# Side-chain swaps in a minibinder against PilT

The target is the twitching motility protein PilT from Bacillota, possibly a single domain of it.

Target sequence: MNQLAELLTKAFHQNASDIHLTVGSVPIFRIDGRLVPYKSNVIQPEDTKEMARSIVSDKLWERLEQEREIDLSHGIAGVSRFRVNIFYQRNNLSLAIRVIPIAIPSLEELELPEVLKK

Starting minibinder: SRERRRRRRRRRWFRRMFRGIFEVIERLLEERAEDGEELDEEEVRAEARSVLKEALDQGLEGADPELVREMEREMERRIERFVRRFFRENQ

A model of the two together, with the target as the first chain:
């Protein structure tokens, strides 16, 4: 199941810097410094559990259960990398995710002549 | 009736959604305060209203105007209650 990957990809294409996934809320993106709700059904306990399961190894899952919080890096090919914090809130998992900027200079930032862009 | 049952379900959905959104907002404000940021009450109120109003508008598309007004009033009451509690606890 790629529920999380689909959501992160949509957030990336909307230029979100952060994604917040908490049971009871809709997904919330931070875009241009503002919190923006993503139109969807309200997140259920199974949603965050399944999303966390999709990126957390069995070893790290044991650590999550013991420490009630973990931090990991996750990449989606062709999209970006993400810093993912997973934690318990009222006996349910929440995910706080930051999009890691990929510093890929544009042709404008490299100040190349326009003819070379062709 | 079917209409009355539908309105009760929508009401419950919004109340749950408000609660969840406030949990996100509160966590983020706590992080900013821990980072040493001095939080402004009116800016917090405005930020909370912005995200909650947008979520409400998304969920009330095509809804009966009476329900819209009811949920907007509840949203505002919850924003005020949240702001008062948050700043009292974090003075």
């Amino acid at each position: 199941m790629n529920q999380l990957a689909e959501l992160l990809t949509k957030a990336f294409h909307q230029n979100a810097s952060d994604i917040h996934l908490t049971v009871g809320s809709v997904p919330i993106f931070r875009i241009d410094g503002r919190l923006v709700p993503y139109k969807s059904n309200v997140i259920q306990p199974e949603d965050t559990k399944e999303m966390a399961r999709s990126i957390v190894s069995d070893k790290l899952w044991e650590r999550l259960e013991q420490e009630r919080e973990i931090d990991l890096s996750h990449g989606i090919a062709g999209v970006s990398r993400f810093r993912v914090n997973i934690f318990y809130q009222r006996n349910n998992l929440s995910l706080a995710i930051r999009v890691i900027p990929i510093a890929i200079p544009s042709l404008e930032e490299l100040e190349l002549p326009e003819v070379l862009k062709k | 009736s079917r209409e009355r049952r539908r309105r009760r379900r929508r009401r419950r959905w919004f109340r749950r959604m408000f609660r969840g959104i406030f949990e996100v907002i509160e966590r983020l404000l706590e992080e900013r305060a821990e980072d040493g940021e001095e939080l402004d009450e009116e800016e917090v109120r405005a930020e909370a209203r912005s995200v909650l109003k947008e979520a409400l508008d998304q969920g009330l598309e095509g809804a009966d105007p009476e329900l819209v007004r009811e949920m907007e009033r509840e949203m505002e009451r919850r924003i005020e209650r949240f702001v008062r509690r948050f700043f009292r606890e974090n003075q």

Every structure here, and every gain, loss or lack of effect, is a computational estimate and not a measurement.

## 1. Positions 13, 16, 20 and 61

The starting binder serves as the template. Its first helix takes W to Y at position 13, R to D at position 16 and G to R at position 20, and a loop takes E to D at position 61. W13 rests on target V42, R16 grazes target G24 and Q44, G20 skims the target's T22–S25 loop, and E61 forms a salt bridge with target K39.

Together, the swaps are predicted to be strongly deleterious. No reliable bound arrangement emerges, and no single swap can be blamed.

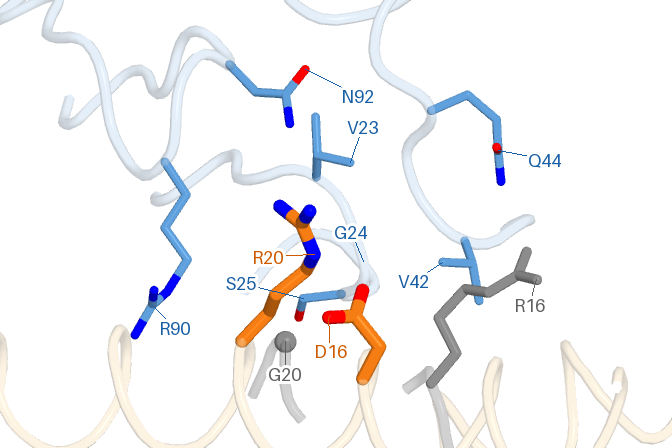
Swaps at binder positions 20 (G to R) and 16 (R to D) near target V23, G24, S25 and Q44, with old side chains gray, new ones orange and target residues blue. Each close-up shows one of several predicted models, with close polar atoms joined by dashes; the discussion ignores those that don't recur across predictions.

## 2. Position 27

This variant swaps R to I at position 27, in the first helix, where arginine hydrogen-bonds to target H20 and lies against target F87.

The change is predicted to be very damaging, leaving the binder's placement uncertain. Isoleucine is shorter and has no side-chain hydrogen-bond donor, so it probably cannot replace arginine's combination of reach and polarity.

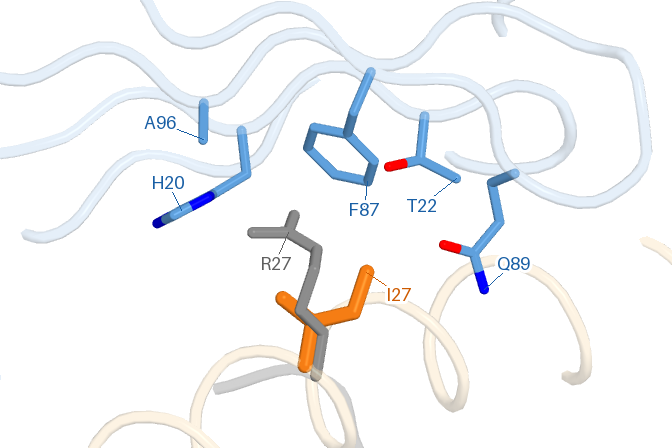
R to I at binder position 27, with target H20 and F87.

## 3. Position 20

The swap is G to A at position 20, adding a methyl group where glycine lightly brushes target T22 through S25.

It is predicted to be highly deleterious, with no dependable pose. In this template, the helix may sit too close to the loop to admit a side chain.

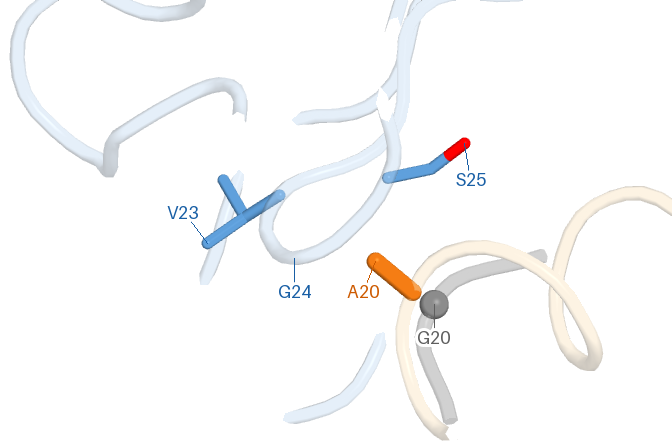
G to A at binder position 20, overlaid on the template's pose beside target V23, G24 and S25.

## 4. Position 20

The same glycine, facing the target's T22–S25 loop, now undergoes G to D at position 20.

This is predicted to be severely damaging, and the complex is unresolved. Aspartate plausibly crowds the loop while partly burying a charge that has no partner there.

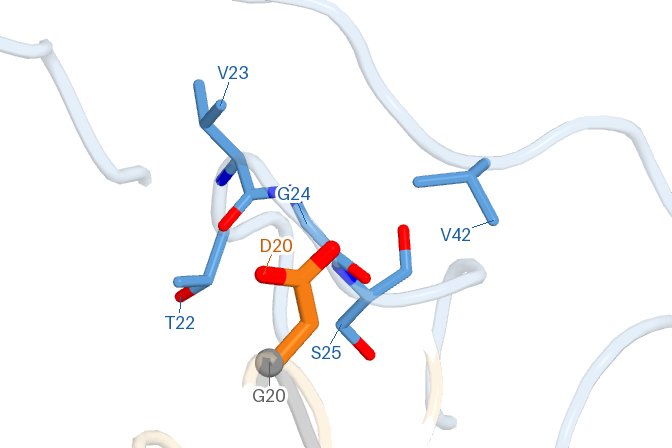
G to D at binder position 20, overlaid on the template's pose near target T22 through S25.

## 5. Position 54

In the second helix, E to Q at position 54 neutralizes a side chain that leans on target P37.

Though conservative, the swap is predicted to be strongly deleterious, and no convincing pose remains. The proline contact does not explain this, since glutamine is nearly the same shape.

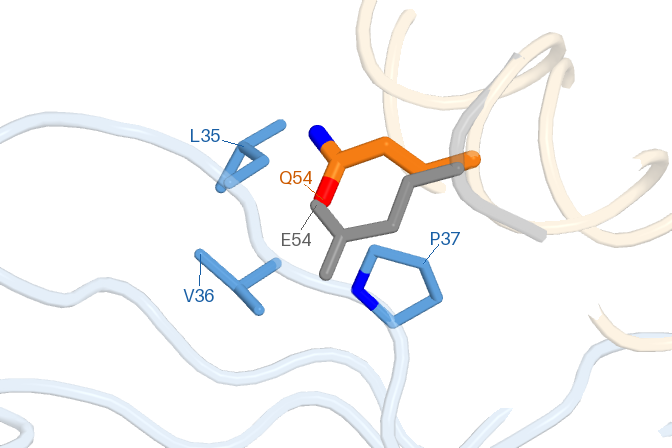
E to Q at binder position 54, with target L35, V36 and P37.

## 6. Position 23

E to D at position 23 shortens a first-helix acid that forms a salt bridge with target R90.

The variant is predicted to be advantageous and becomes the template. D23 keeps the bridge, packs against R90 and adds a hydrogen bond involving backbone with target Q89. Binder R27 also trades its hydrogen bond from target H20 to N85. The shorter acid may let the helix settle more snugly.

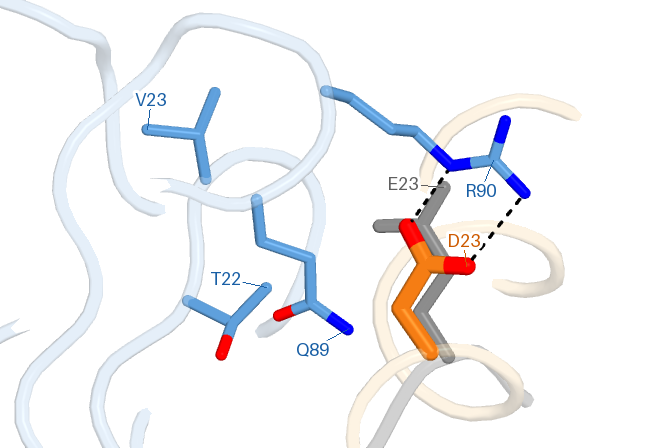
E to D at binder position 23, with target Q89 and R90.

## 7. Position 24

V to A at position 24 trims a first-helix residue nestled among target H20, T22 and I28.

The loss of bulk is predicted to be very damaging, and the binder finds no clear seat. Alanine probably leaves a gap where valine covers the target's surface.

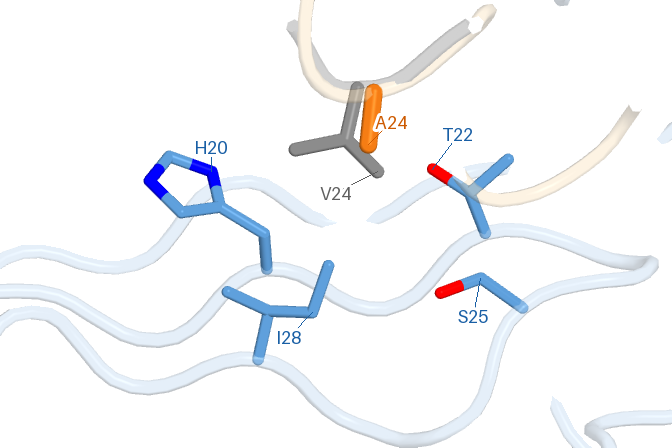
V to A at binder position 24, overlaid on the template's pose with target H20, T22 and I28.

## 8. Positions 14, 35, 54 and 88

This variant combines F to L at position 14, D to R at position 35, E to F at position 54 and R to A at position 88. Only E54 steadily touches the target, resting on P37 and, in this template, pairing with R34.

The set is predicted to be strongly deleterious, without a trustworthy pose. An ill-fitting ring at 54 could be responsible, but so could changes within the binder's own fold.

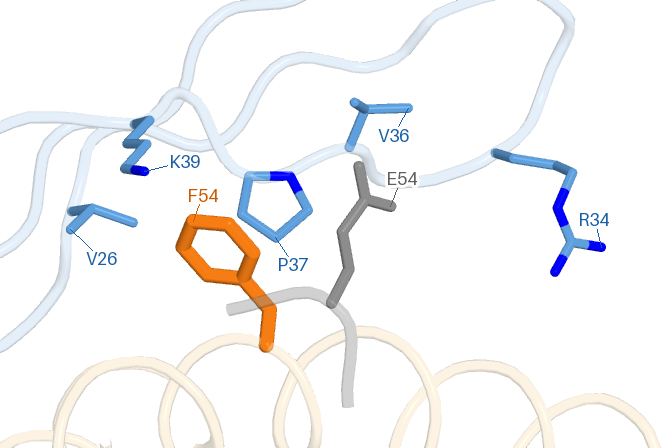
E to F at binder position 54, near target R34 and P37.

## 9. Positions 19, 23, 25 and 51

The swaps are R to Q at position 19, D to E at position 23, I to L at position 25 and V to A at position 51. R19 sits near the like-charged target R90, and D23 engages target Q89 and R90. I25 grazes target L35, while V51, in the second helix, covers target L35 and P37.

The combination is predicted to be highly damaging and yields no settled complex. Undoing the aspartate and shrinking V51 are plausible causes, though this variant separates neither.

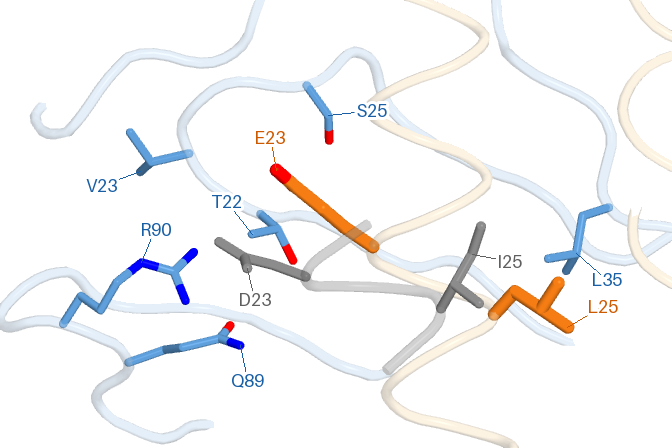
D to E at binder position 23 and I to L at position 25, with target L35, Q89 and R90.

## 10. Position 19

On its own, R to Q at position 19 removes the positive charge beside target R90.

The effect is predicted to be neutral, so the template keeps arginine. Q19 only brushes R90. The repulsion apparently costs little, and this swap alone is unlikely to explain the previous result.

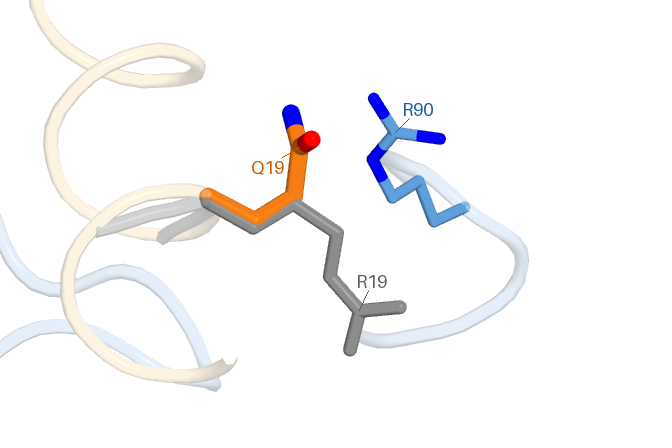
R to Q at binder position 19, beside target R90.

## 11. Position 50

S to E at position 50 puts an acid in the second helix, where serine only grazes target R34.

The swap is predicted to be deleterious, though less so than the earlier setbacks. E50 does form a salt bridge with R34, but binder E47 stops packing on target L35, and binder R27 returns from target N85 to H20. The new ion pair seems to come at the expense of the fit elsewhere.

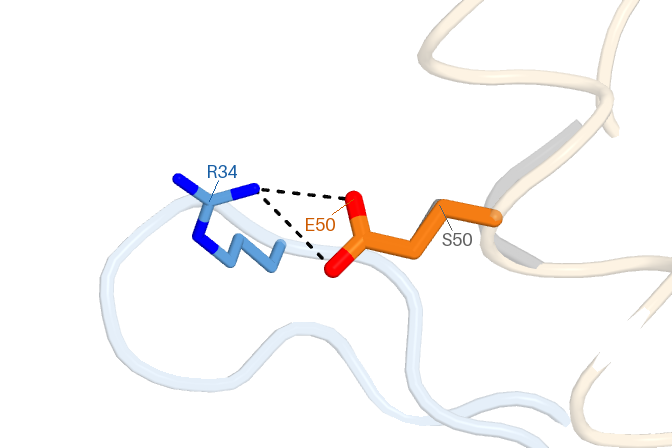
S to E at binder position 50, beside target R34.

## 12. Position 20

G to A at position 20 returns, now on the template carrying D23, whose glycine still skims target T22 through S25.

Alanine is again predicted to be severely damaging, with no credible placement. Shortening residue 23 apparently does not make room for it.

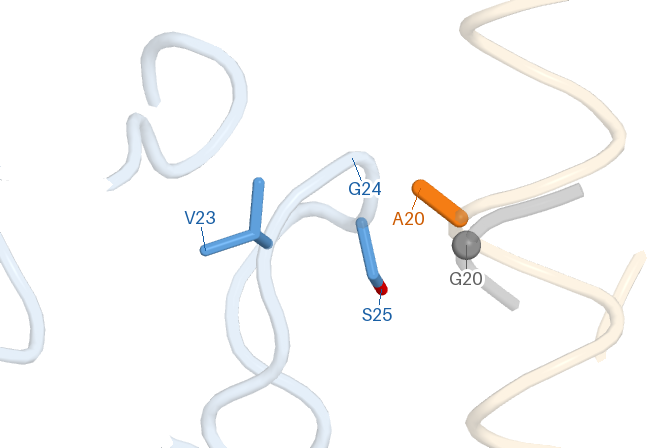
G to A at binder position 20, overlaid on the template's pose near target V23, G24 and S25.

## 13. Positions 27, 28, 47 and 54

Here R to K at position 27 joins L to F at position 28, E to Y at position 47 and E to N at position 54. On the target, R27 contacts N85 and F87, and L28 packs against H20 and L35. E47 pairs with target R30 and touches L35, while E54 pairs with target R34 and touches P37.

This variant is predicted to be strongly deleterious, and its pose is undetermined. Lost salt bridges and crowding by aromatic rings may both contribute.

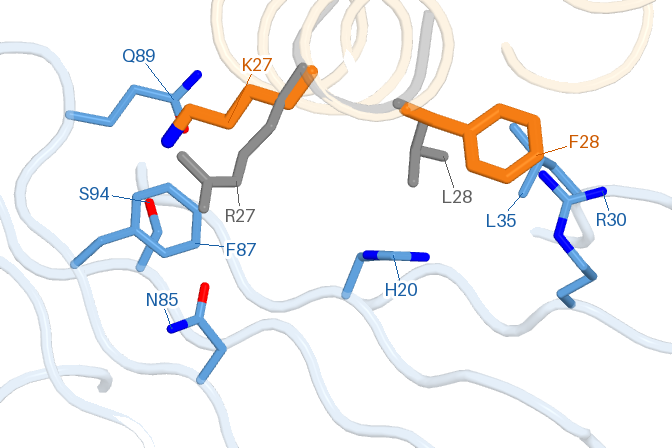
L to F at binder position 28 and R to K at position 27, overlaid on the template's pose with target H20, L35, N85 and F87.

## 14. Position 55

A to M at position 55 enlarges a second-helix residue lying against target P37.

The larger side chain is predicted to be very damaging. M55 reaches target V26 as well as P37, but binder V51 loses P37, Q58 loses its hydrogen bond to that proline's backbone, and E61 loses its bridge to target K39. Methionine probably wedges the helix away.

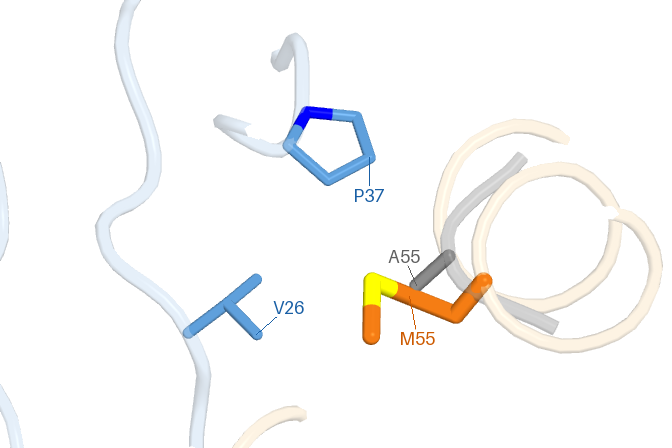
A to M at binder position 55, with target V26 and P37.

## 15. Positions 13, 24, 54 and 67

The swaps are W to R at position 13, V to I at position 24, E to L at position 54 and L to F at position 67. W13 rests on target V42, V24 on target H20, T22 and I28, and E54 contacts target R34 and P37. L67, in the third helix, has no steady target contact.

The package is predicted to be beneficial, and all four swaps enter the template. I24 keeps valine's partners and L54 keeps P37 without the salt bridge, while neither R13 nor F67 steadily touches the target. Binder R19 and Q58 gain packing on target R90 and P37, respectively. Binder I21 leaves target I28, and D23 retains its salt bridge but loses its other contacts. Better nonpolar coverage at 24 and 54 is a plausible explanation, but no swap is isolated.

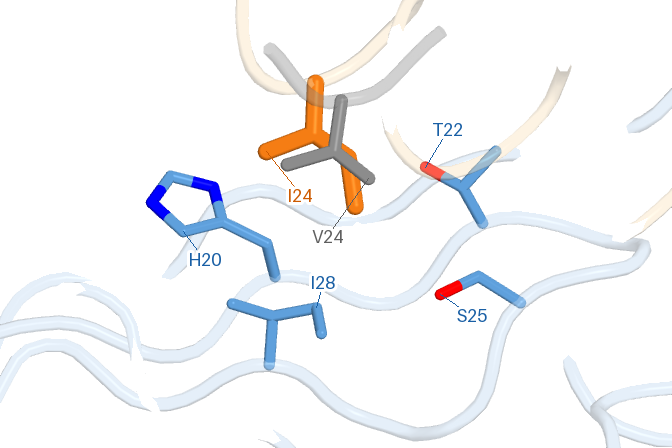
V to I at binder position 24, with target H20, T22 and I28.

## 16. Positions 19, 24, 58 and 61

This variant makes R to K at position 19, I to D at position 24, Q to G at position 58 and E to F at position 61. R19 touches target R90, and I24 covers target H20, T22 and I28. Q58 contacts target P37 and K39, and E61 pairs with that lysine.

These swaps are predicted to be highly deleterious, leaving no reliable pose. Burying a charge at 24 and dismantling the contacts around target K39 are both likely liabilities.

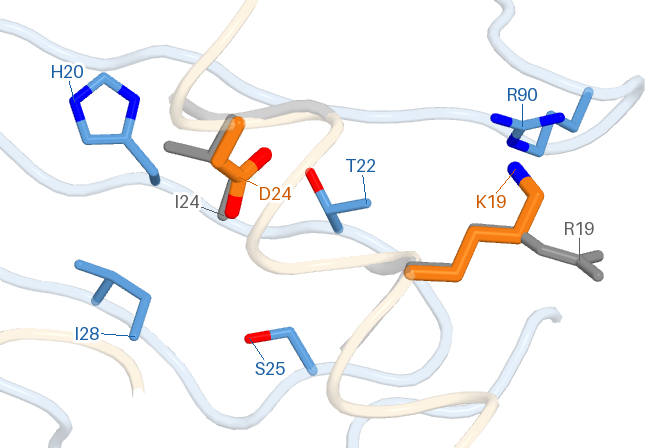
I to D at binder position 24 and R to K at position 19, overlaid on the template's pose with target H20, T22, I28 and R90.

## 17. Position 20

G to A at position 20 is applied to the template carrying R13, I24, L54 and F67, where glycine lightly touches target T22, V23 and S25.

This time it is predicted to be advantageous, and it is kept. A20 packs against target T22, G24 and S25, and binder I21 regains target I28. The intervening swaps may have shifted the helix enough for the methyl group to fit, though which of them matters is unknown.

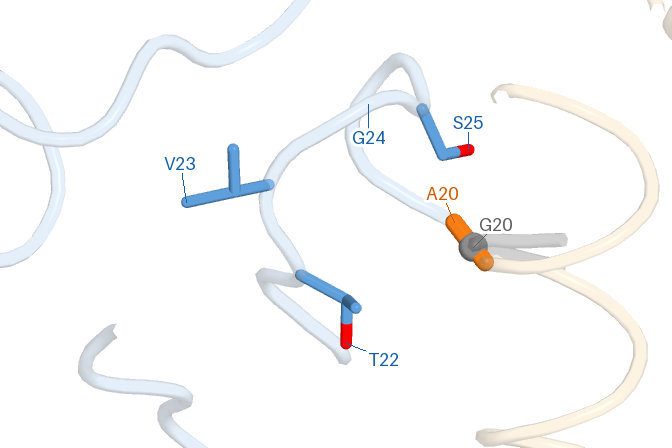
G to A at binder position 20, with target T22, V23, G24 and S25.

## What the predictions favor against PilT

The best design is variant 17, carrying R13, A20, D23, I24, L54 and F67. It is predicted to be strongly advantageous over the start, with a confidently modelled interface.

Final sequence: SRERRRRRRRRRRFRRMFRAIFDIIERLLEERAEDGEELDEEEVRAEARSVLKLALDQGLEGADPEFVREMEREMERRIERFVRRFFRENQ

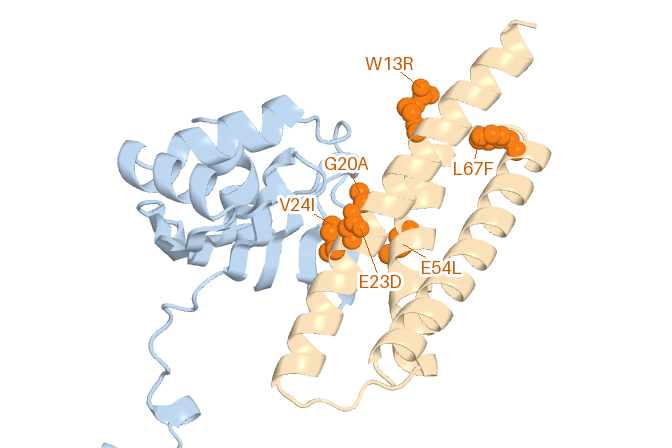
The final complex, with the target pale blue, the binder pale orange and side chains that differ from the start as orange spheres.

The predictions favor a nonpolar center: binder I21, I24, L28 and V51 cover a patch formed by target H20, T22, I28 and L35. Position 24 suits a branched hydrophobic residue. Target P37 is covered by L54 and a small residue at 55. Position 20 also needs to stay small, with alanine favored only in the later template.

Polar contacts surround this center. A short acid at binder position 23 pairs with target R90, and Q58 and E61 meet target K39. Binder R27 rests on target F87, hydrogen-bonds to N85 and, in the final model, pairs with E69.

The predictions argue against bulk at 55, charge at 20, shrinking 24 and replacing R27 with isoleucine. They also caution against adding a salt bridge that disturbs existing contacts, as at 50, and against assuming that a swap behaves alike in every template.